User: The target is the DUF7660 domain-containing protein from Rhodospirillales, and the starting binder is an 85-residue minibinder.
Target sequence: MNEEDRLALSSKFQKQQEAVSNHEELSDFLADLLEAYDEGFFEEQSVTDYLGGMVALLAAMNSWARNVGYGPGAPEQPDWRWMARLLRAAFHHS
Starting binder: GLFALYRRILGPAAARYERSYHEYFGPEGSPAAEAFLEKKLSELLASLSPSDSPESKRRRVLAIYVEAARLHDRGDDAALRRLAQ

Predicted starting complex, target first:
């Protein structure tokens, strides 16, 4: 996958994750992430690598959310959009 | 420095820690978290044996990273600095 395709796909995922509002849309988004993983968009990683990334994101969720621009910190009540944000981010942080 | 320690322990797998550092520790970084990470990763490097698997090294680095991230997220620079000594 060339750099133009990577940037376009990354922008697409950013827009899609921000629009996720129910369980069916979250399932569709995760399926799209899985397809991208199979195409080599994300680094190859084990289940333990992926879950390790999720552990790290949740451990630093306030700082992470502020630094990437998603808000002032971890939400009091996570919603479907927050789940999409975390599921995508874990591919990059494992 | 810190990133050299990641590379010596993890090789190519170090790249994700280099990419994520500022997302977890801020655009300017965290001197307290850096001191903690340097100390703990130096201790890990000194303890490695030829029999340590790449998977074991990744898990041990992750555990150190999570502790730093958690303390930083809590705003506990004092603990980070104390544990770096």
């Amino acid at each position: 996958m060339n750099e133009e395709d990577r940037l376009a796909l990354s922008s697409k995922f950013q827009k899609q994750q921000e629009a996720v509002s129910n369980h069916e849309e979250l399932s569709d988004f995760l399926a799209d992430l899985l397809e991208a993983y199979d195409e080599g968009f994300f680094e190859e990683q084990s289940v333990t690598d992926y879950l390790g990334g999720m552990v790290a994101l949740l451990a630093a969720m306030n700082s992470w959310a502020r630094n990437v621009g998603y808000g002032p910190g971890a939400p009091e009540q996570p919603d479907w959009r927050w789940m999409a944000r975390l599921l995508r981010a874990a591919f990059h942080h494992s | 420095g810190l990133f050299a320690l990641y590379r010596r322990i993890l090789g190519p797998a170090a790249a994700r820690y280099e990419r994520s550092y500022h997302e977890y520790f801020g655009p300017e970084g965290s001197p307290a978290a850096e001191a903690f990470l340097e100390k703990k990763l130096s201790e890990l490097l000194a303890s490695l044996s030829p029999s340590d698997s790449p998977e074991s090294k990744r898990r041990r680095v992750l555990a150190i990273y999570v502790e730093a991230a958690r303390l930083h997220d809590r705003g506990d620079d004092a603990a980070l600095r104390r544990l770096a000594q």
What is this target, and which part of it matters here?

Advisor: It is a bacterial protein, or one domain of it, from a family whose function is uncharacterized. The site is mostly helical: one stretch runs from Thr48 to Val68, and a second covers Ala90 to His92. Loop residues Glu43 to Ser46 and His93 to Ser94 complete it. The surface mixes acidic residues (Glu43, Glu44, Asp49), small ones (Gly52, Ala56, Ala60) and polar or aromatic ones (Asn62, Trp64, His93). Structures and binding effects alike are computed, not measured, and may be mistaken. "The parent" means the best design so far, and at the outset it has no reliable modelled placement on the target.

User: Trial 1 makes the mutation Arg16→Val, in the binder's helix 2. What happens?

Advisor: This mutation is expected to reduce affinity, so the parent stays as it was. Neither side chain has a dependable modelled contact, so the structures don't explain the drop. Valine does remove a positive charge, which may matter beside a target surface carrying Glu43 and Glu44.

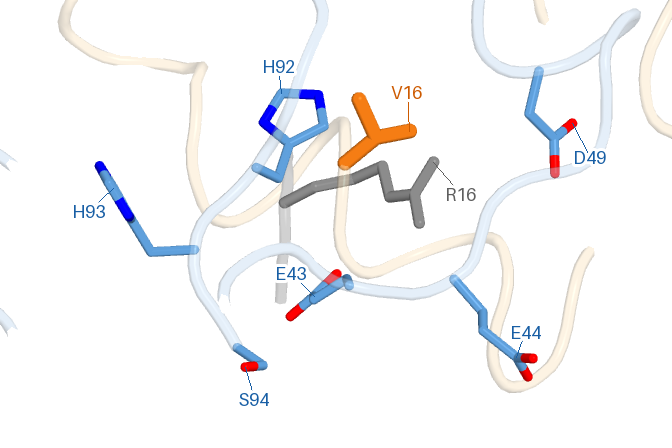
Close-up of Arg16→Val, with the old side chain in gray, the new one in orange and target residues, including Glu43, Asp49 and His93, in blue. Here and below, any dashes link polar atoms that lie close in one sampled model; the discussion ignores those that don't recur across predictions.

User: Trial 2 goes to another helix 2 position, with Glu23→Gln. Does losing that charge matter?

Advisor: Predicted affinity is about the same, and the parent is kept. Glutamine is close to glutamate in size and still polar, which may be why little changes. With no trustworthy placement before or after, the contacts can't confirm that.

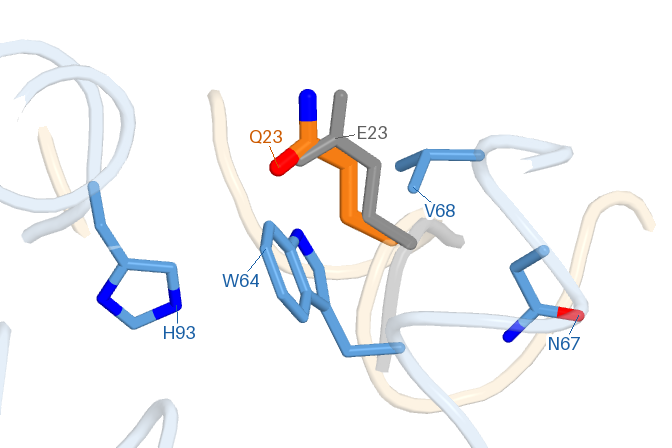
Close-up of Glu23→Gln, with target residues Trp64, Asn67, Val68 and His93.

User: In trial 3, Phe25→Ser swaps a large aromatic side chain near the end of helix 2 for a small polar one. What is the effect?

Advisor: Hardly any: affinity is expected to hold steady, and the mutation isn't carried forward. Phe25 has no dependable contact to lose, and Ser25 only grazes the target's Asn67. The ring apparently contributes little in this parent.

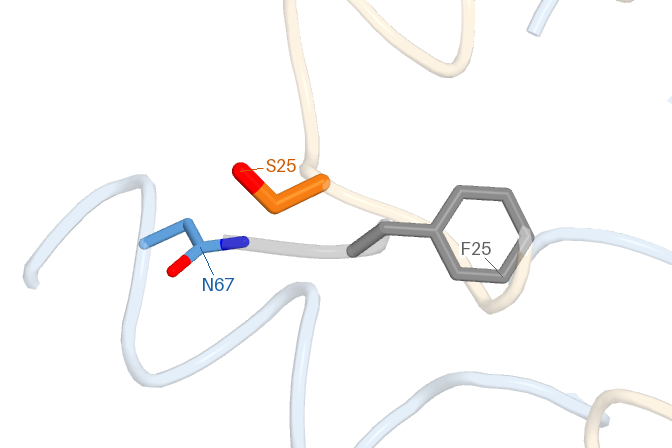
Close-up of Phe25→Ser, with the target's Asn67.

User: Trial 4 combines Arg19→Leu in helix 2 with Leu62→Tyr and Ala69→Gly in helix 4. How does the set do?

Advisor: Together they are expected to reduce affinity, and the parent remains. None of the three positions has a reliable contact before or after, so the model doesn't show why. The set removes a positive charge, adds a bulky ring and trims a small side chain, and nothing here separates those effects.

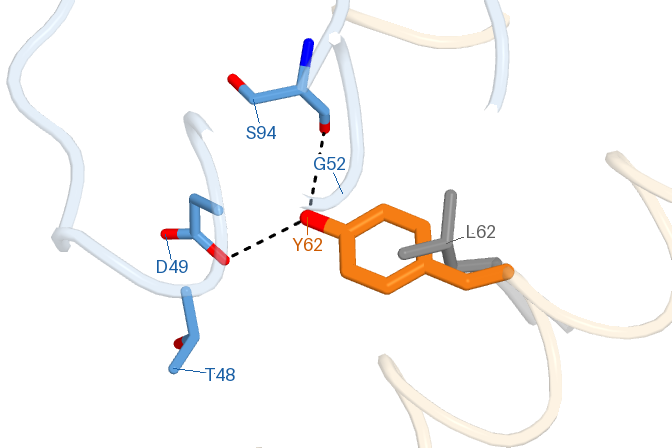
Close-up of Leu62→Tyr, with target residues Thr48, Asp49, Gly52 and Ser94.

User: Trial 5 returns to position 23, this time with Glu23→Phe. Does an aromatic ring do better?

Advisor: No clear change in affinity is expected, and the parent is again retained. Glutamine gave the same result here, so in this parent the position seems indifferent to charge and size alike. Without a dependable placement, that says little about what a well-docked binder would need.

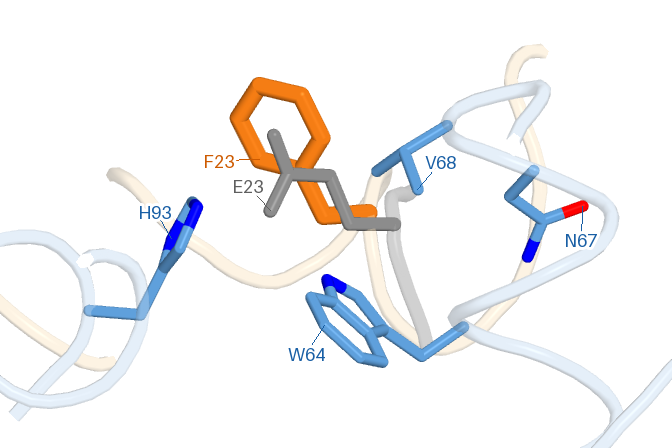
Close-up of Glu23→Phe, with target residues Trp64, Asn67, Val68 and His93.

User: Trial 6 is Leu62→Asn, a single mutation in helix 4. What does a polar side chain do there?

Advisor: It is expected to enhance affinity by a large margin, and it becomes part of the parent. Leu62 had no reliable contact. The Asn62 side chain now hydrogen-bonds to the backbone of the target's Gly52 and rests against that residue. A likely reason is that asparagine's amide can form this bond, while leucine's hydrocarbon side chain cannot.

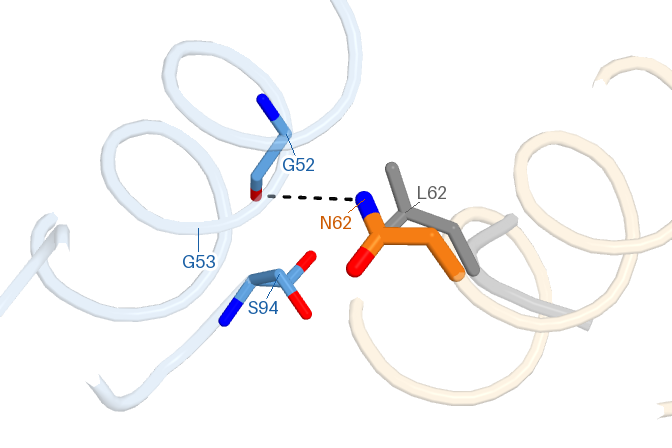
Close-up of Leu62→Asn, with target residues Gly52, Gly53 and Ser94.

User: Trial 7 keeps Asn62 and adds Ala13→Tyr in helix 2. What does the larger side chain do?

Advisor: Affinity is expected to be enhanced again, plainly if less dramatically, and Tyr13 joins the parent. Ala13 had no steady contact, whereas Tyr13 lies against the target's Asp49, probably because it is larger. Other contacts appear as well: Arg16's side chain hydrogen-bonds to the backbone of Phe91 and His93, and Tyr17 sits against Ser94.

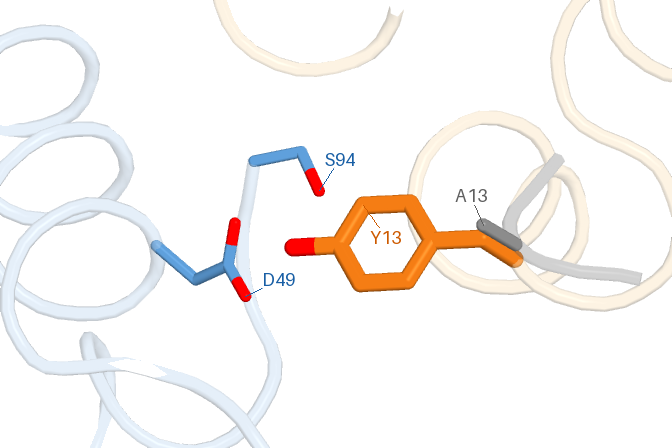
Close-up of Ala13→Tyr, with target residues Asp49 and Ser94.

User: Trial 8 makes three mutations at once: Tyr6→Phe in helix 1, plus Tyr65→Met and His72→Tyr in helix 4. Where does that leave affinity?

Advisor: The trio is expected to enhance affinity, and all three mutations enter the parent. Tyr72 now rests firmly against the target's Ser63, which His72 only brushed, perhaps because tyrosine is larger. Met65 makes less of Ser94 than Tyr65 did, and position 6 has no steady contact either way. Elsewhere, Arg16 lies against His93 and Ser94, and Arg19's side chain gains a hydrogen bond to the backbone of His92, while Tyr13 loses its contact with Asp49. No single mutation can claim the credit.

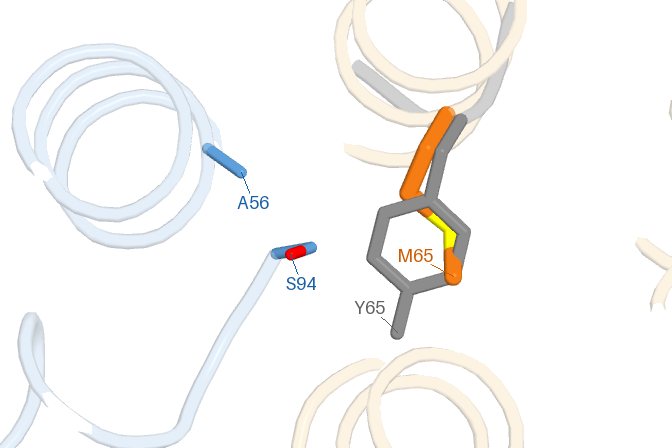
Close-up of Tyr65→Met, with target residues Ala56 and Ser94.

User: Trial 9 tests His22→Phe in helix 2. Does it change anything?

Advisor: Predicted affinity barely moves, so the parent keeps His22. Both side chains only skim the target's Asn67, and a residue at the margin of the interface probably has little influence.

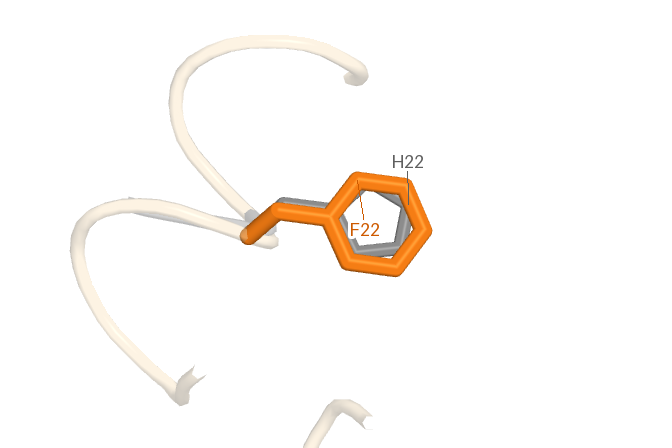
Close-up of His22→Phe, where no target residue is close enough to be drawn.

User: Trial 10 combines Arg16→Gln in helix 2, Gly26→His in the following loop and Asn62→Ser in helix 4. How does it compare with the parent?

Advisor: A large reduction in affinity is expected, and the parent stands. Arg16 had a salt bridge with the target's Glu43, hydrogen bonds to Gln45 and Ser94, and others to the backbone of Ala90, Phe91 and His93. Gln16 keeps only the bond to Ser94 and some contact with Glu43; being uncharged, it cannot form the salt bridge. Ser62 loses the Gly52 contacts, and Tyr24 no longer lies against Ser94. His26 does gain a hydrogen bond from its own backbone to Asn67. How much each mutation costs is unresolved.

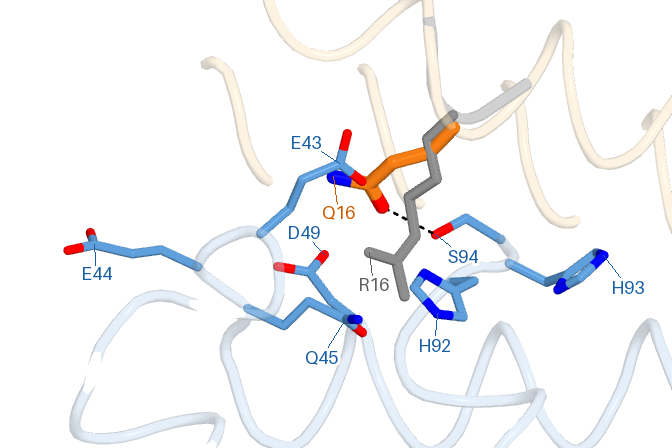
Close-up of Arg16→Gln, with target residues including Glu43, Gln45, His93 and Ser94.

User: Trial 11 pairs Glu23→Met and Phe25→Tyr in helix 2 with Arg59→Lys in helix 4. What is the combined effect?

Advisor: This set is expected to reduce affinity greatly, and none of it is kept. Glu23's side chain hydrogen-bonded to the target's Trp64 and His93. Met23 rests against both but, lacking a polar group suited to the job, probably can't replace those bonds. Tyr24 also loses a backbone hydrogen bond to Ser63 and its contact with Trp64. Tyr25 touches Asn67 as lightly as Phe25 did, while Lys59 gains contact with Thr48 and Ser20 gains contacts with His93 and Ser94. The blame can't be divided among the three.

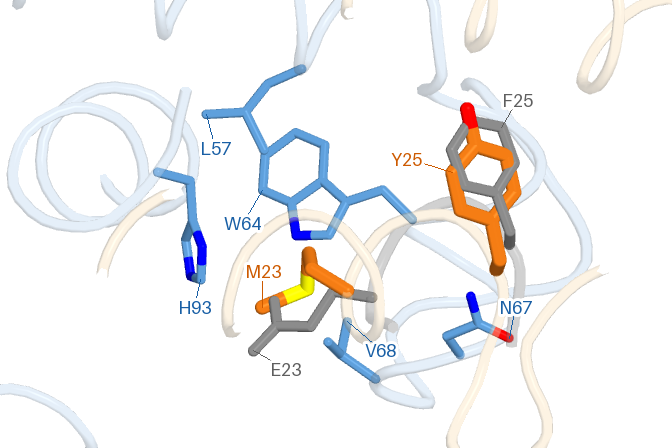
Close-up of Glu23→Met and Phe25→Tyr, with target residues Leu57, Trp64, Asn67, Val68 and His93.

User: Trial 12 makes Arg16→Leu and Phe25→Tyr in helix 2 and Ala69→Thr in helix 4. Does the binder tolerate them?

Advisor: Not according to the model: affinity is expected to fall sharply, and the parent is unchanged. The reliable placement disappears, taking with it Arg16's polar network and Ala69's contact with the target's Ala59 and Ala60. Leucine can supply neither charge nor side-chain hydrogen bonds, a plausible contributor, though the mutations aren't tested separately.

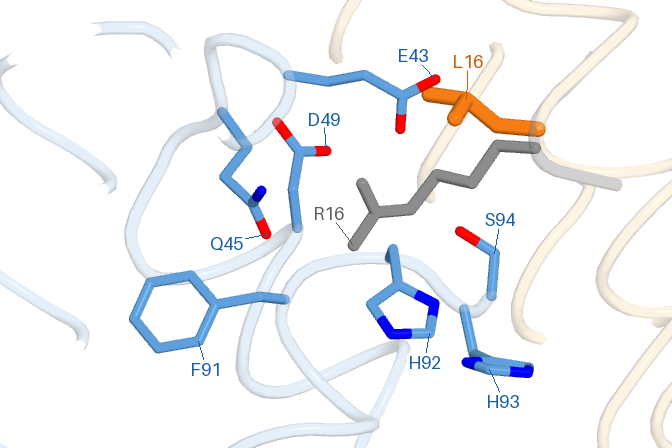
Close-up of Arg16→Leu, with the variant laid onto the parent's pose and target residues including Glu43, Gln45, His93 and Ser94.

User: Trial 13 is the small change Ala14→Ser in helix 2. What does it do?

Advisor: Affinity is expected to stay about where it was, and Ala14 remains in the parent. Neither side chain has a steady contact with the target, which fits the flat result. Arg16 loses its contact with His93, evidently without much predicted cost.

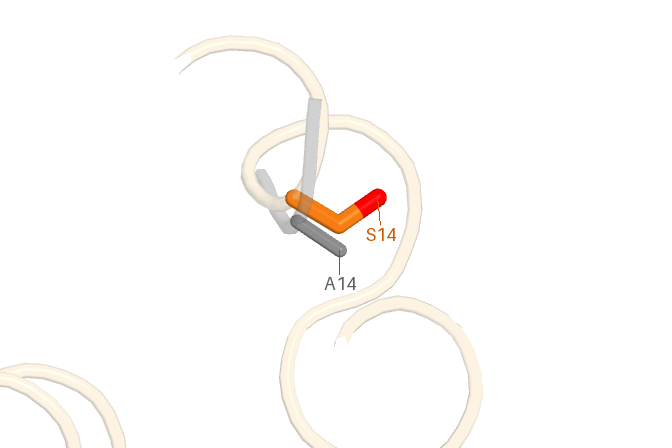
Close-up of Ala14→Ser, where no target residue is close enough to be drawn.

User: Trial 14 replaces one positive side chain with another, Lys57→Arg in helix 4. Is there a difference?

Advisor: None to speak of in predicted affinity, so Lys57 stays. The position has no steady target contact with either residue, and the charge is the same.

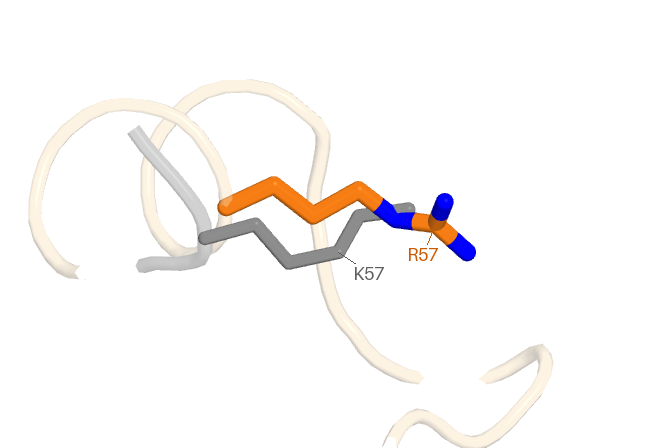
Close-up of Lys57→Arg, where no target residue is close enough to be drawn.

User: Trial 15 joins Gly26→Leu in the loop to Ala69→Ser and Tyr72→His in helix 4. What follows?

Advisor: The combination is expected to reduce affinity by a wide margin, leaving the parent in place. His72 only brushes the target's Ser63, where Tyr72 had a firmer contact. Ser69 still rests against Ala59 and Ala60, and Leu26 gains a backbone hydrogen bond to Asn67. Arg19 also picks up His93, but Tyr24 loses Ser94 and Asp73 loses Ala60. The weaker contact at 72 may contribute, yet these changes don't fully explain so large a drop.

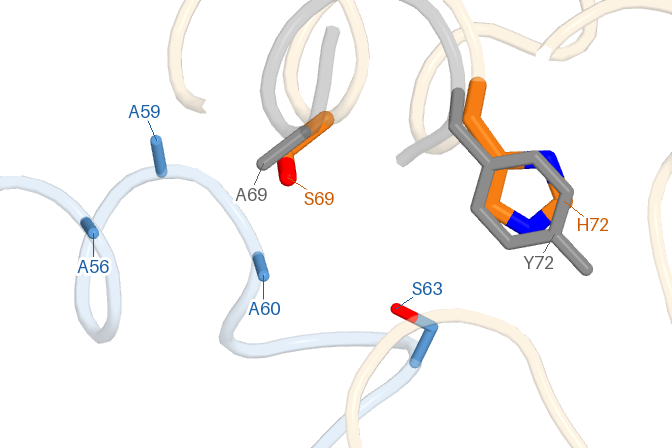
Close-up of Ala69→Ser and Tyr72→His, with target residues Ala56, Ala59, Ala60 and Ser63.

User: Trial 16 is a single mutation near the end of helix 4, Asp73→Leu. How does it fare?

Advisor: Affinity is expected to drop steeply, and Asp73 is retained. Its side chain hydrogen-bonds to the target's Asn62 and to the backbone of Asn62 and Ser63, and it also lies against Ala60. With Leu73 the reliable placement is gone. Leucine cannot make those hydrogen bonds, which probably accounts for much of the loss.

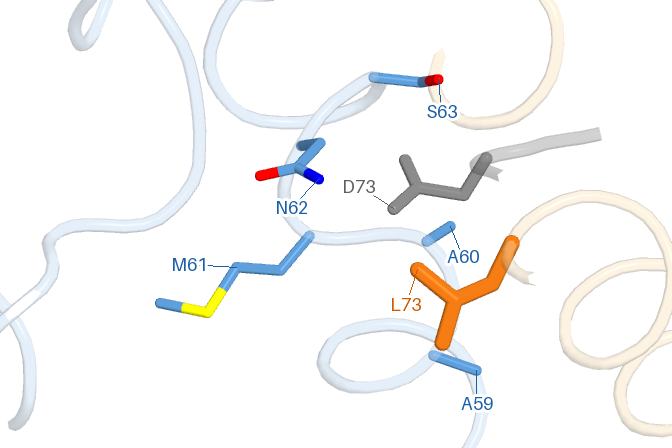
Close-up of Asp73→Leu, with target residues Ala59, Ala60, Met61, Asn62 and Ser63.

User: Which design is best overall?

Advisor: The one from trial 8, carrying Leu62→Asn, Ala13→Tyr, Tyr6→Phe, Tyr65→Met and His72→Tyr. Its predicted affinity is far better than the starting binder's, and its modelled interface is well defined.
Best design: GLFALFRRILGPYAARYERSYHEYFGPEGSPAAEAFLEKKLSELLASLSPSDSPESKRRRVNAIMVEAARLYDRGDDAALRRLAQ

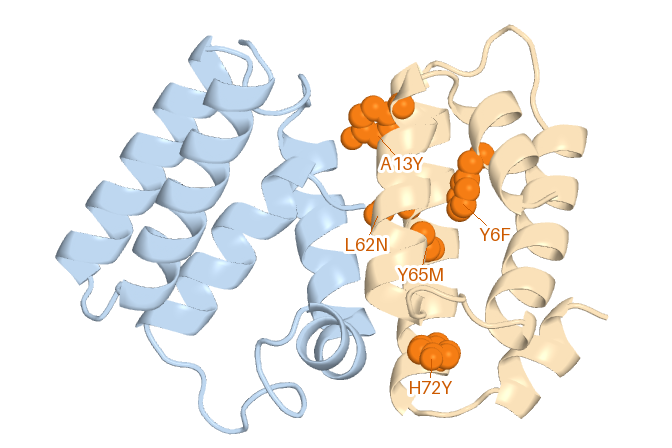
The whole final complex, with the target in pale blue, the binder in pale orange and the side chains that differ from the start as orange spheres.

User: What, then, does this target want from a binder?

Advisor: The predictions favor two helices that offer polar side chains at particular points. Position 16 wants arginine, whose charge and hydrogen bonds serve Glu43 and the backbone around Ala90 to His93. Valine alone is predicted to be worse there, and glutamine and leucine appear only in sets that do much worse. Position 73 wants aspartate for Asn62 and Ser63, and leucine is the clearest thing to avoid.

At position 62, asparagine suits Gly52 far better than leucine does. Tyrosine and serine also sit in losing sets, so their own effects are uncertain. Position 72 seems to prefer tyrosine to histidine, though both comparisons include other mutations. Position 69 lies against Ala59 and Ala60, and alanine is the safe choice, since glycine, serine and threonine were never tested alone.

Glu23 makes useful-looking hydrogen bonds in the best design, but replacing it changed little in the undocked starting binder, and methionine was tried only in company. Tyr24 touches much of the site and is worth preserving, though no trial mutates it. Tyr13 is predicted to help, even though its contact with Asp49 doesn't last. Positions 14, 22 and 57 look tolerant of the single changes tried, so they offer freedom rather than obvious gains.